A methionine, set in a helix among alanines and a leucine, marked the largely hydrophobic binding site on a bacterial hydrogenase maturation protease. A 75-residue minibinder was modelled against this surface. All structures and outcomes below came from computational prediction rather than measurement.

Target sequence: MRVLVVGVGNVLRGDDAFGIEVLRRLQTRTDLSGVEFFESGIAGISLVQQLMDGYDALVIVDALDRCAEPGRVFVLEPDQESLSTLGAPHESTDLHQADPEAVLRMAHALKVLPKRVWIVGCQAIGCDDLGARLSDPVARAVPVASRRVQEIIASLTSEEVCNAAP

Starting binder: HSFRSPRFRKYRAIMARMFRLFKNGELEFEEVLDLLEFLLPAFIIEARADGEVDDIDPFEEILEEFLERVRRVEQ

The predicted pose of the binder on its target:
């Protein structure tokens, strides 16, 4: 079982640092065997290249805008059949930062997307250009999101034991 | 400028996989074009963020080589 946990964002841009802060918190643990960690840059192409190494599961940690209360943590498991529609653009034309869904669509089309994929997101307030810290609600969400990632990893370990037992 | 930089290597690797899938019939030509439409903006975003605007010439060479290979498979 090879699991890739990806922190998305930019540590210099306020709440956009959320994914990387969660990733760095998880990296202090030594009990996550079979788990690899990856910081994904602005465009997300390095993540697609990394996925060519072959993984069984992917967990993306990212700041989101779902029009929810700031700091709210979401765990999403995208429908991979919906990712097969490359010609159906997401409605954004903003090229300033990676869109996790666009990266997932590319990985799916290239047949490198793992069979199990989660997005652990946090509702952000804002992503200032320079020097901003995480907002208080988002900073409080970092340990919460870390636990959700650890729960996903634990569930994958439990499934592996069960599948091998029969 | 260096076409051996890690940035260009990842784009070459992705395009090589695109070509293999296309040649094997696992990607249609339209899907190849859709993927290129994602790759070019991603490259520009990364080049601008790094302040390396002058380094897009090597990407144009990679793209040109790729399109020539795709045309040969069309035959």
């Amino acid at each position: 079982m090879r699991v890739l946990v990806v922190g998305v964002g930019n540590v210099l841009r306020g709440d956009d640092a959320f994914g990387i802060e969660v990733l760095r918190r998880l990296q202090t643990r030594t009990d996550l065997s079979g788990v690899e960690f990856f910081e994904s840059g602005i465009a997300g192409i390095s993540l697609v290249q990394q996925l060519m190494d072959g993984y069984d599961a992917l967990v993306i940690v990212d700041a989101l805008d779902r029009c929810a209360e700031p700091g709210r943590v979401f765990v999403l498991e995208p429908d991979q059949e919906s990712l097969s529609t490359l010609g159906a653009p997401h409605e954004s034309t903003d090229l300033h930062q990676a869109d996790p869904e666009a990266v997932l669509r590319m990985a799916h089309a290239l047949k490198v997307l793992p069979k199990r994929v989660w997005i652990v997101g946090c509702q952000a307030i804002g992503c200032d250009d320079l020097g901003a810290r995480l907002s208080d609600p988002v900073a409080r969400a970092v340990p919460v999101a870390s636990r959700r990632v650890q729960e996903i990893i634990a569930s994958l370990t439990s499934e592996e034991v069960c599948n091998a037992a029969p | 400028h260096s076409f051996r930089s890690p940035r260009f290597r990842k784009y070459r690797a992705i395009m090589a996989r695109m070509f293999r899938l296309f040649k094997n019939g696992e990607l249609e030509f339209e899907e190849v074009l859709d993927l290129l439409e994602f790759l070019l903006p991603a490259f520009i975003i990364e080049a601008r963020a790094d302040g390396e605007v002058d380094d897009i010439d090597p990407f144009e060479e990679i793209l040109e080589e790729f399109l020539e290979r795709v045309r040969r498979v069309e035959q």

That methionine, Met106, lay against Leu35, Phe38 and Leu39 of the binder's second helix. The binder's first helix covered the target's Ile45, Val48, Met52 and Leu110. Each design was compared with the baseline, the best sequence up to that point.

## Design 1: position 41

Swapping proline 41 to aspartate in the binder's second helix increased predicted affinity. Neither residue kept a stable contact with the target, so contacts did not explain the gain. Proline lacks the backbone amide hydrogen that a helix uses, and its removal may have steadied the fold. The swap was kept.

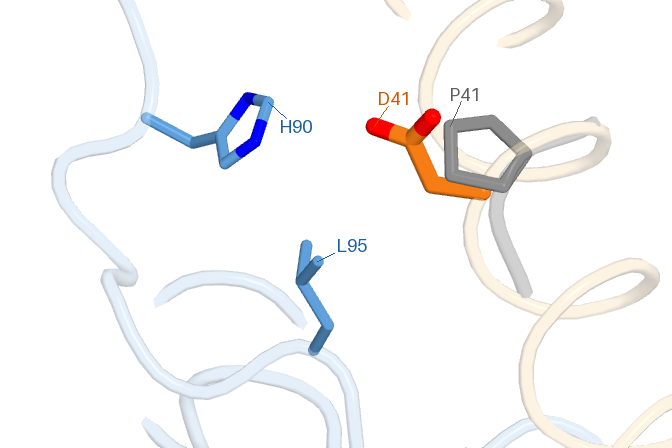
Proline 41 to aspartate, with the old side chain gray, the new one orange, and target residues His90 and Leu95 blue. Throughout, dashed lines are the polar contacts of just the one model drawn; the discussion ignores those that don't recur across predictions.

## Design 2: positions 14 and 34

Changing isoleucine 14 to valine and aspartate 34 to isoleucine raised predicted affinity, and both swaps entered the baseline. In the first helix, position 14 shifted from the target's Ile45 and Val48 to Met52. In the second, Ile34 retained target Leu86 and added Gly87, while binder Glu31 also reached Leu86. A hydrocarbon plausibly suited that leucine better than a carboxylate, but neither swap was tested alone.

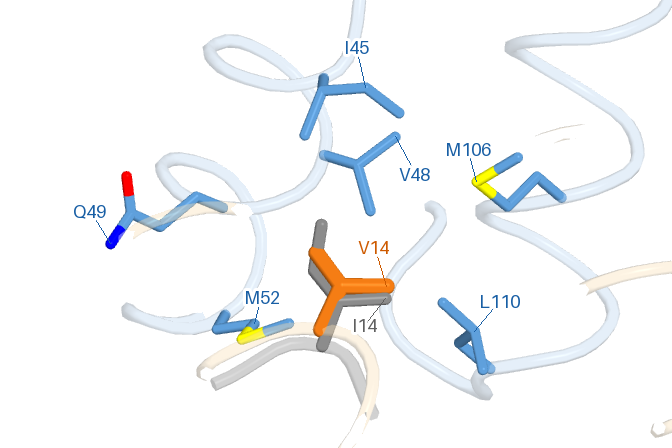
Isoleucine 14 to valine, with target residues including Ile45, Val48 and Met52.

## Design 3: position 46

Shortening glutamate 46 to aspartate decreased predicted affinity. From the second helix, glutamate had rested against Ala43 in a target loop, whereas aspartate only grazed it. Because the charge was unchanged, the lost reach of one methylene group was the likely cause. Glu46 stayed.

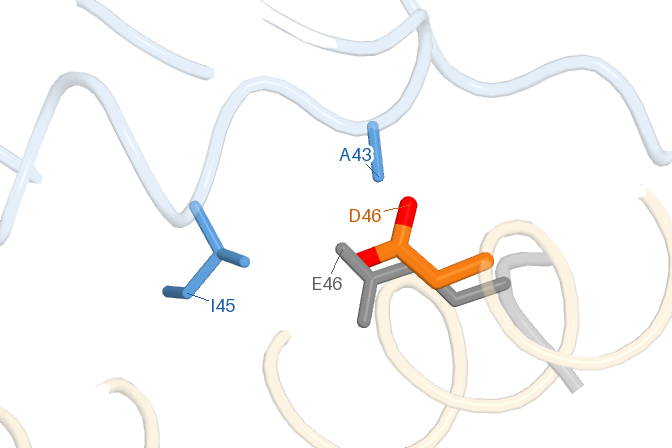
Glutamate 46 to aspartate, with target Ala43 and Ile45.

## Design 4: position 42

With the swap of alanine 42 to methionine, predicted affinity fell. Alanine in the second helix had sat against the target's Ile45. Methionine instead reached Gly44, Val103 and Met106, and binder Glu46 lost target Ala43, although Val14 picked up target Ile45. The larger side chain may have disturbed a close fit despite its new contacts. Alanine was retained.

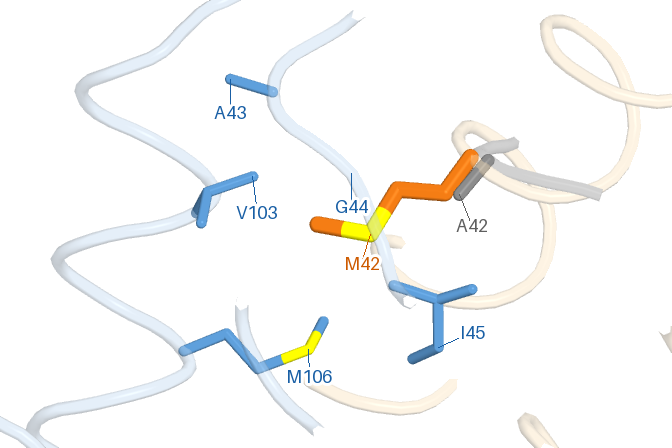
Alanine 42 to methionine, with target Ala43, Gly44, Ile45, Val103 and Met106.

## Design 5: positions 9 and 11

Two first-helix swaps, arginine 9 to lysine and tyrosine 11 to phenylalanine, lowered predicted affinity and were dropped. Position 9 still brushed target Gln49, and the ring at 11 still met target Ile45, leaving no local explanation. Farther away, binder Ile45 lost the target's Ile42 and Gln97, and Ile34 lost Gly87, suggesting a shift in how the binder sat.

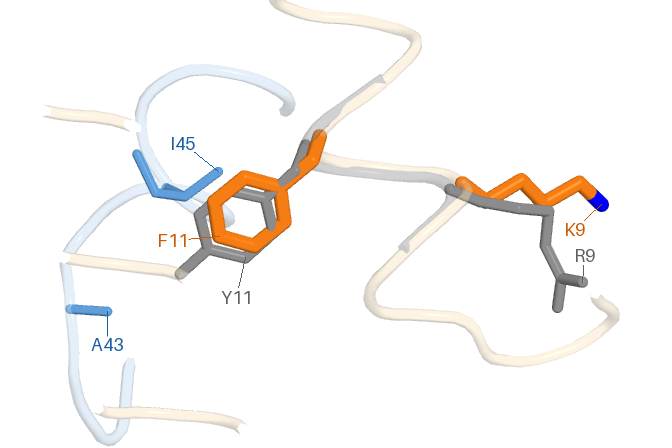
Tyrosine 11 to phenylalanine and arginine 9 to lysine, with target Ala43 and Ile45.

## Design 6: position 17

Trimming arginine 17 to alanine decreased predicted affinity. This first-helix arginine had lain against the target's Met52, Leu110 and Val112 and hydrogen-bonded to the backbone of Leu110 and Lys111. Alanine kept only Met52. Arginine probably suited the spot because its long stem could cover nonpolar side chains while its tip donated hydrogen bonds. It remained in the baseline.

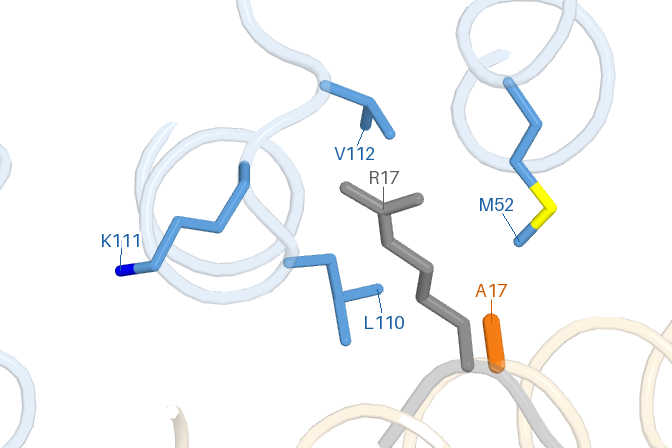
Arginine 17 to alanine, with target Met52, Leu110, Lys111 and Val112.

## Design 7: positions 38 and 42

Swapping phenylalanine 38 to glutamine and alanine 42 to serine left predicted affinity about the same. Gln38 gave up target Leu86, kept Met106 and hydrogen-bonded to the backbone of Ala102. Ser42 stayed against target Ile45 and bonded to the backbone of Ala43. The new polar interactions may have offset the lost aromatic packing. Neither swap was adopted.

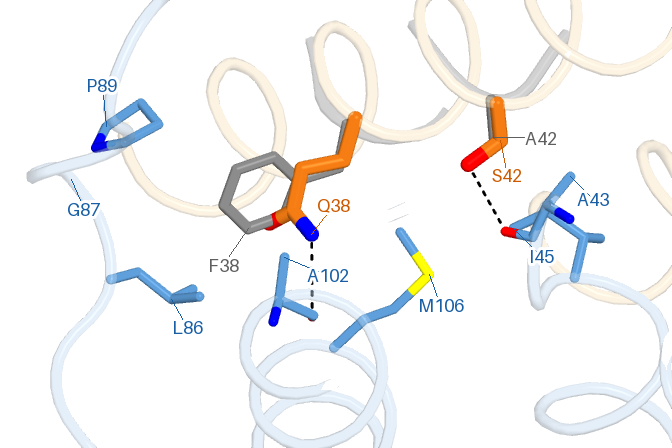
Phenylalanine 38 to glutamine and alanine 42 to serine, with target residues including Ala43, Ile45, Leu86, Ala102 and Met106.

## Design 8: positions 14 and 46

Valine 14 to alanine, combined with glutamate 46 to arginine, caused a large decrease in predicted affinity. Their respective contacts with target Met52 and Ala43 became marginal. Binder Met18 also lost target Leu110, and Ala42 lost target Ile45. Both helices therefore seemed to loosen, though the blame could not be divided between the swaps. The baseline stood.

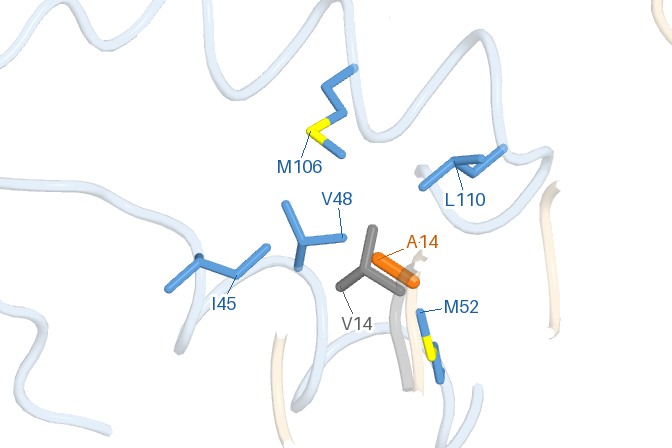
Valine 14 to alanine, with target residues including Ile45, Met52 and Leu110.

## Design 9: positions 17 and 31

When arginine 17 to serine was paired with glutamate 31 to tryptophan, predicted affinity decreased. Serine made neither of arginine's hydrogen bonds and scarcely reached target Met52 and Leu110. Tryptophan spread across the target's Ser84, Leu86 and Ala109, but binder Leu35 lost Leu86. As with alanine at 17, the missing arginine was a plausible cause. Both swaps were discarded.

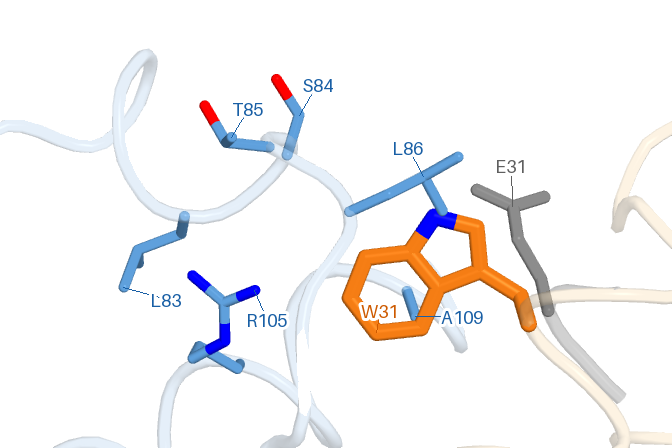
Glutamate 31 to tryptophan, with target residues including Ser84, Leu86 and Ala109.

## Design 10: position 37

Changing glutamate 37 to tyrosine made no appreciable difference to predicted affinity. Both side chains reached from the second helix to Pro89 in a target loop. Aromatic rings often stack well on proline, but this one found no additional partner and was not carried forward.

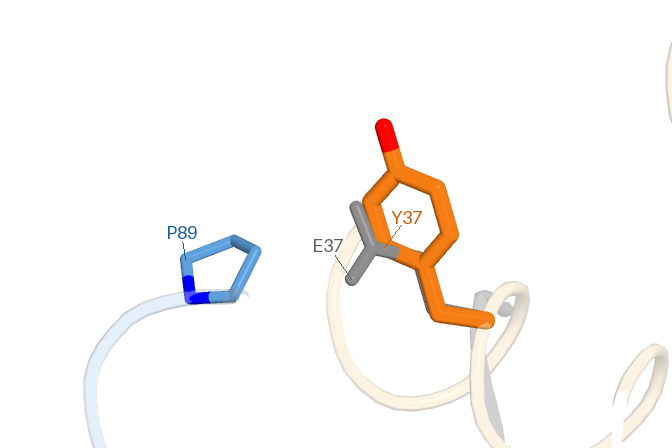
Glutamate 37 to tyrosine, with target Pro89.

## Design 11: positions 17 and 42

Swapping arginine 17 to glutamate and alanine 42 to isoleucine sharply decreased predicted affinity, and the baseline was retained. The binder could not be placed reliably, so its new contacts were unknown. Glutamate presumably could not replace arginine as a donor to the target backbone, and isoleucine may have crowded target Ile45.

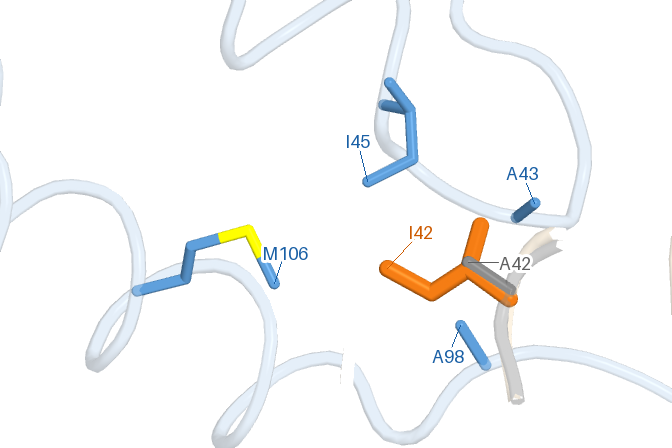
Alanine 42 to isoleucine, overlaid on the baseline pose, with target Ala43, Ile45, Ala98 and Met106.

## Design 12: positions 27 and 45

After the swaps of leucine 27 to glutamine and isoleucine 45 to asparagine, predicted affinity fell steeply. Gln27, in a binder loop, gained a hydrogen bond to the backbone of target Ala109. Asn45, in the second helix, lost target Ile42 and only skimmed Gln97. Lost hydrophobic packing may have outweighed the new bond, though removing Leu27 could also have unsettled the binder. Neither swap was kept.

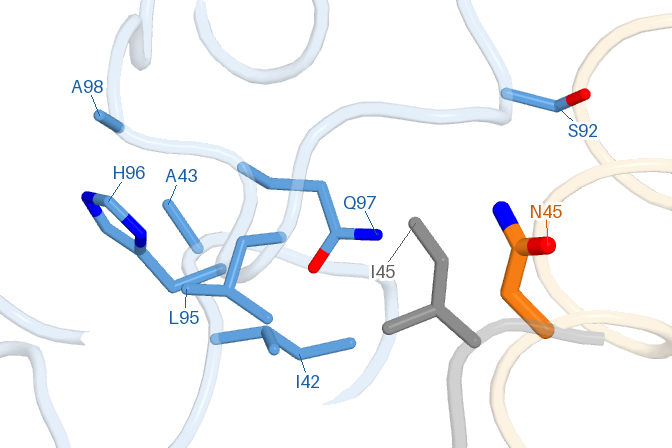
Binder isoleucine 45 to asparagine, with target residues including Ile42, Gln97 and Ala98.

## Design 13: positions 10 and 37

Lysine 10 to alanine, together with glutamate 37 to arginine, increased predicted affinity and became the baseline. The first-helix lysine had touched target Ile45 and hydrogen-bonded to Ser46. Alanine gave up that bond but nestled against Ile45, Ser46 and Gln49. Arg37 left target Pro89 and found no lasting partner. Closer packing or altered charge placement could have helped, but neither swap was isolated. Binder Ile34 lost target Gly87, as in several earlier designs, suggesting that this contact was dispensable.

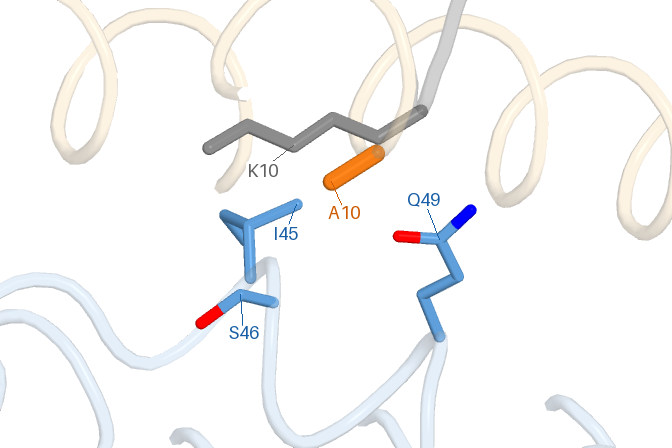
Lysine 10 to alanine, with target Ile45, Ser46 and Gln49.

## Design 14: position 31

With glutamate 31 changed to histidine, predicted affinity held about level. Both residues lay against the target's Leu86, so this second-helix contact apparently did not need a negative charge. Glu31 stayed.

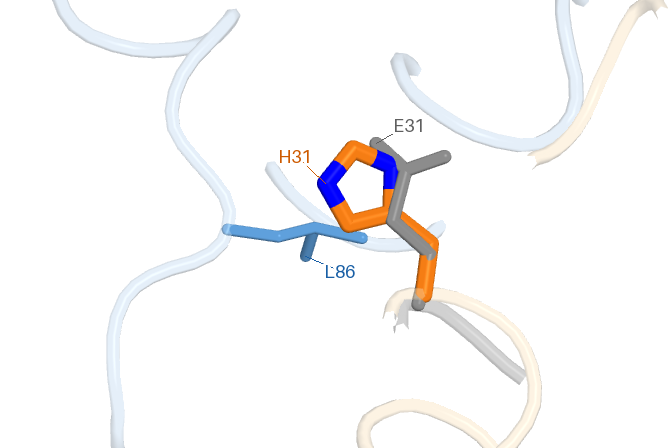
Glutamate 31 to histidine, with target Leu86.

## Design 15: positions 26 and 34

Swapping glutamate 26 to serine and isoleucine 34 to valine left predicted affinity essentially unchanged. In the binder's loop, serine hardly reached target Lys111, which glutamate had contacted, while valine preserved the contact with target Leu86. Both positions appeared to tolerate shorter side chains, but the baseline was kept.

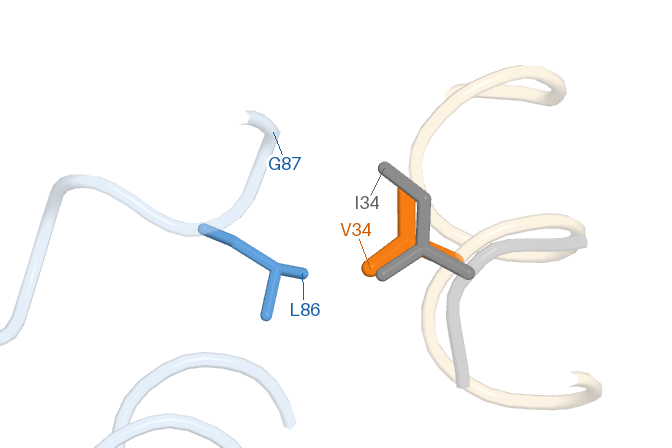
Isoleucine 34 to valine, with target Leu86 and Gly87.

## The resulting binder

Design 13 was the best overall, with a confidently modelled interface and a predicted affinity far above that of the starting binder. It carried lysine 10 to alanine, isoleucine 14 to valine, aspartate 34 to isoleucine, glutamate 37 to arginine and proline 41 to aspartate.

Final binder: HSFRSPRFRAYRAVMARMFRLFKNGELEFEEVLILLRFLLDAFIIEARADGEVDDIDPFEEILEEFLERVRRVEQ

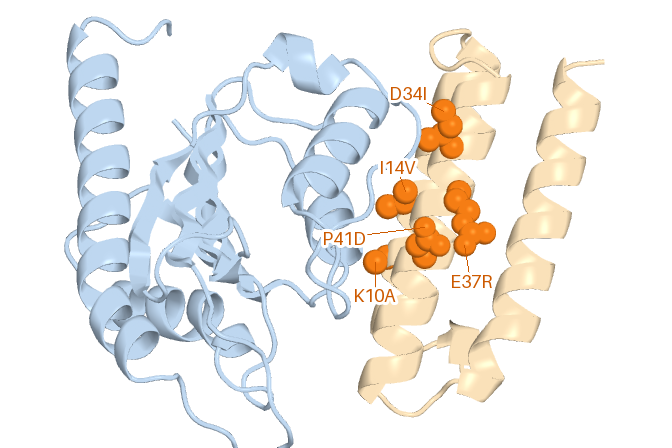
The final complex, with the target pale blue, the binder pale orange, and side chains that differ from the start as orange spheres.

The predictions favored two helices presenting a mostly hydrophobic face. On the first, Ala10, Tyr11 and Val14 covered the target helix running from Ile45 to Met52, while Met18 and Leu21 met target Leu110. Position 17 did best as arginine, which combined packing with hydrogen bonds to the target backbone. On the second helix, isoleucine or valine at 34 suited target Leu86, and Leu35, Phe38 and Leu39 surrounded Met106, although glutamine at 38 was tolerated alongside serine at 42. Farther along, the preferred binder residues were a small side chain at 42, a hydrophobic one at 45 and glutamate at 46.

The predictions disfavored proline at 41, bulk at 42, shortening Glu46 and removing Arg17. Paired swaps also cautioned, less directly, against alanine at 14, arginine at 46 and asparagine at 45, whereas binder positions 31 and 37 accepted varied chemistry.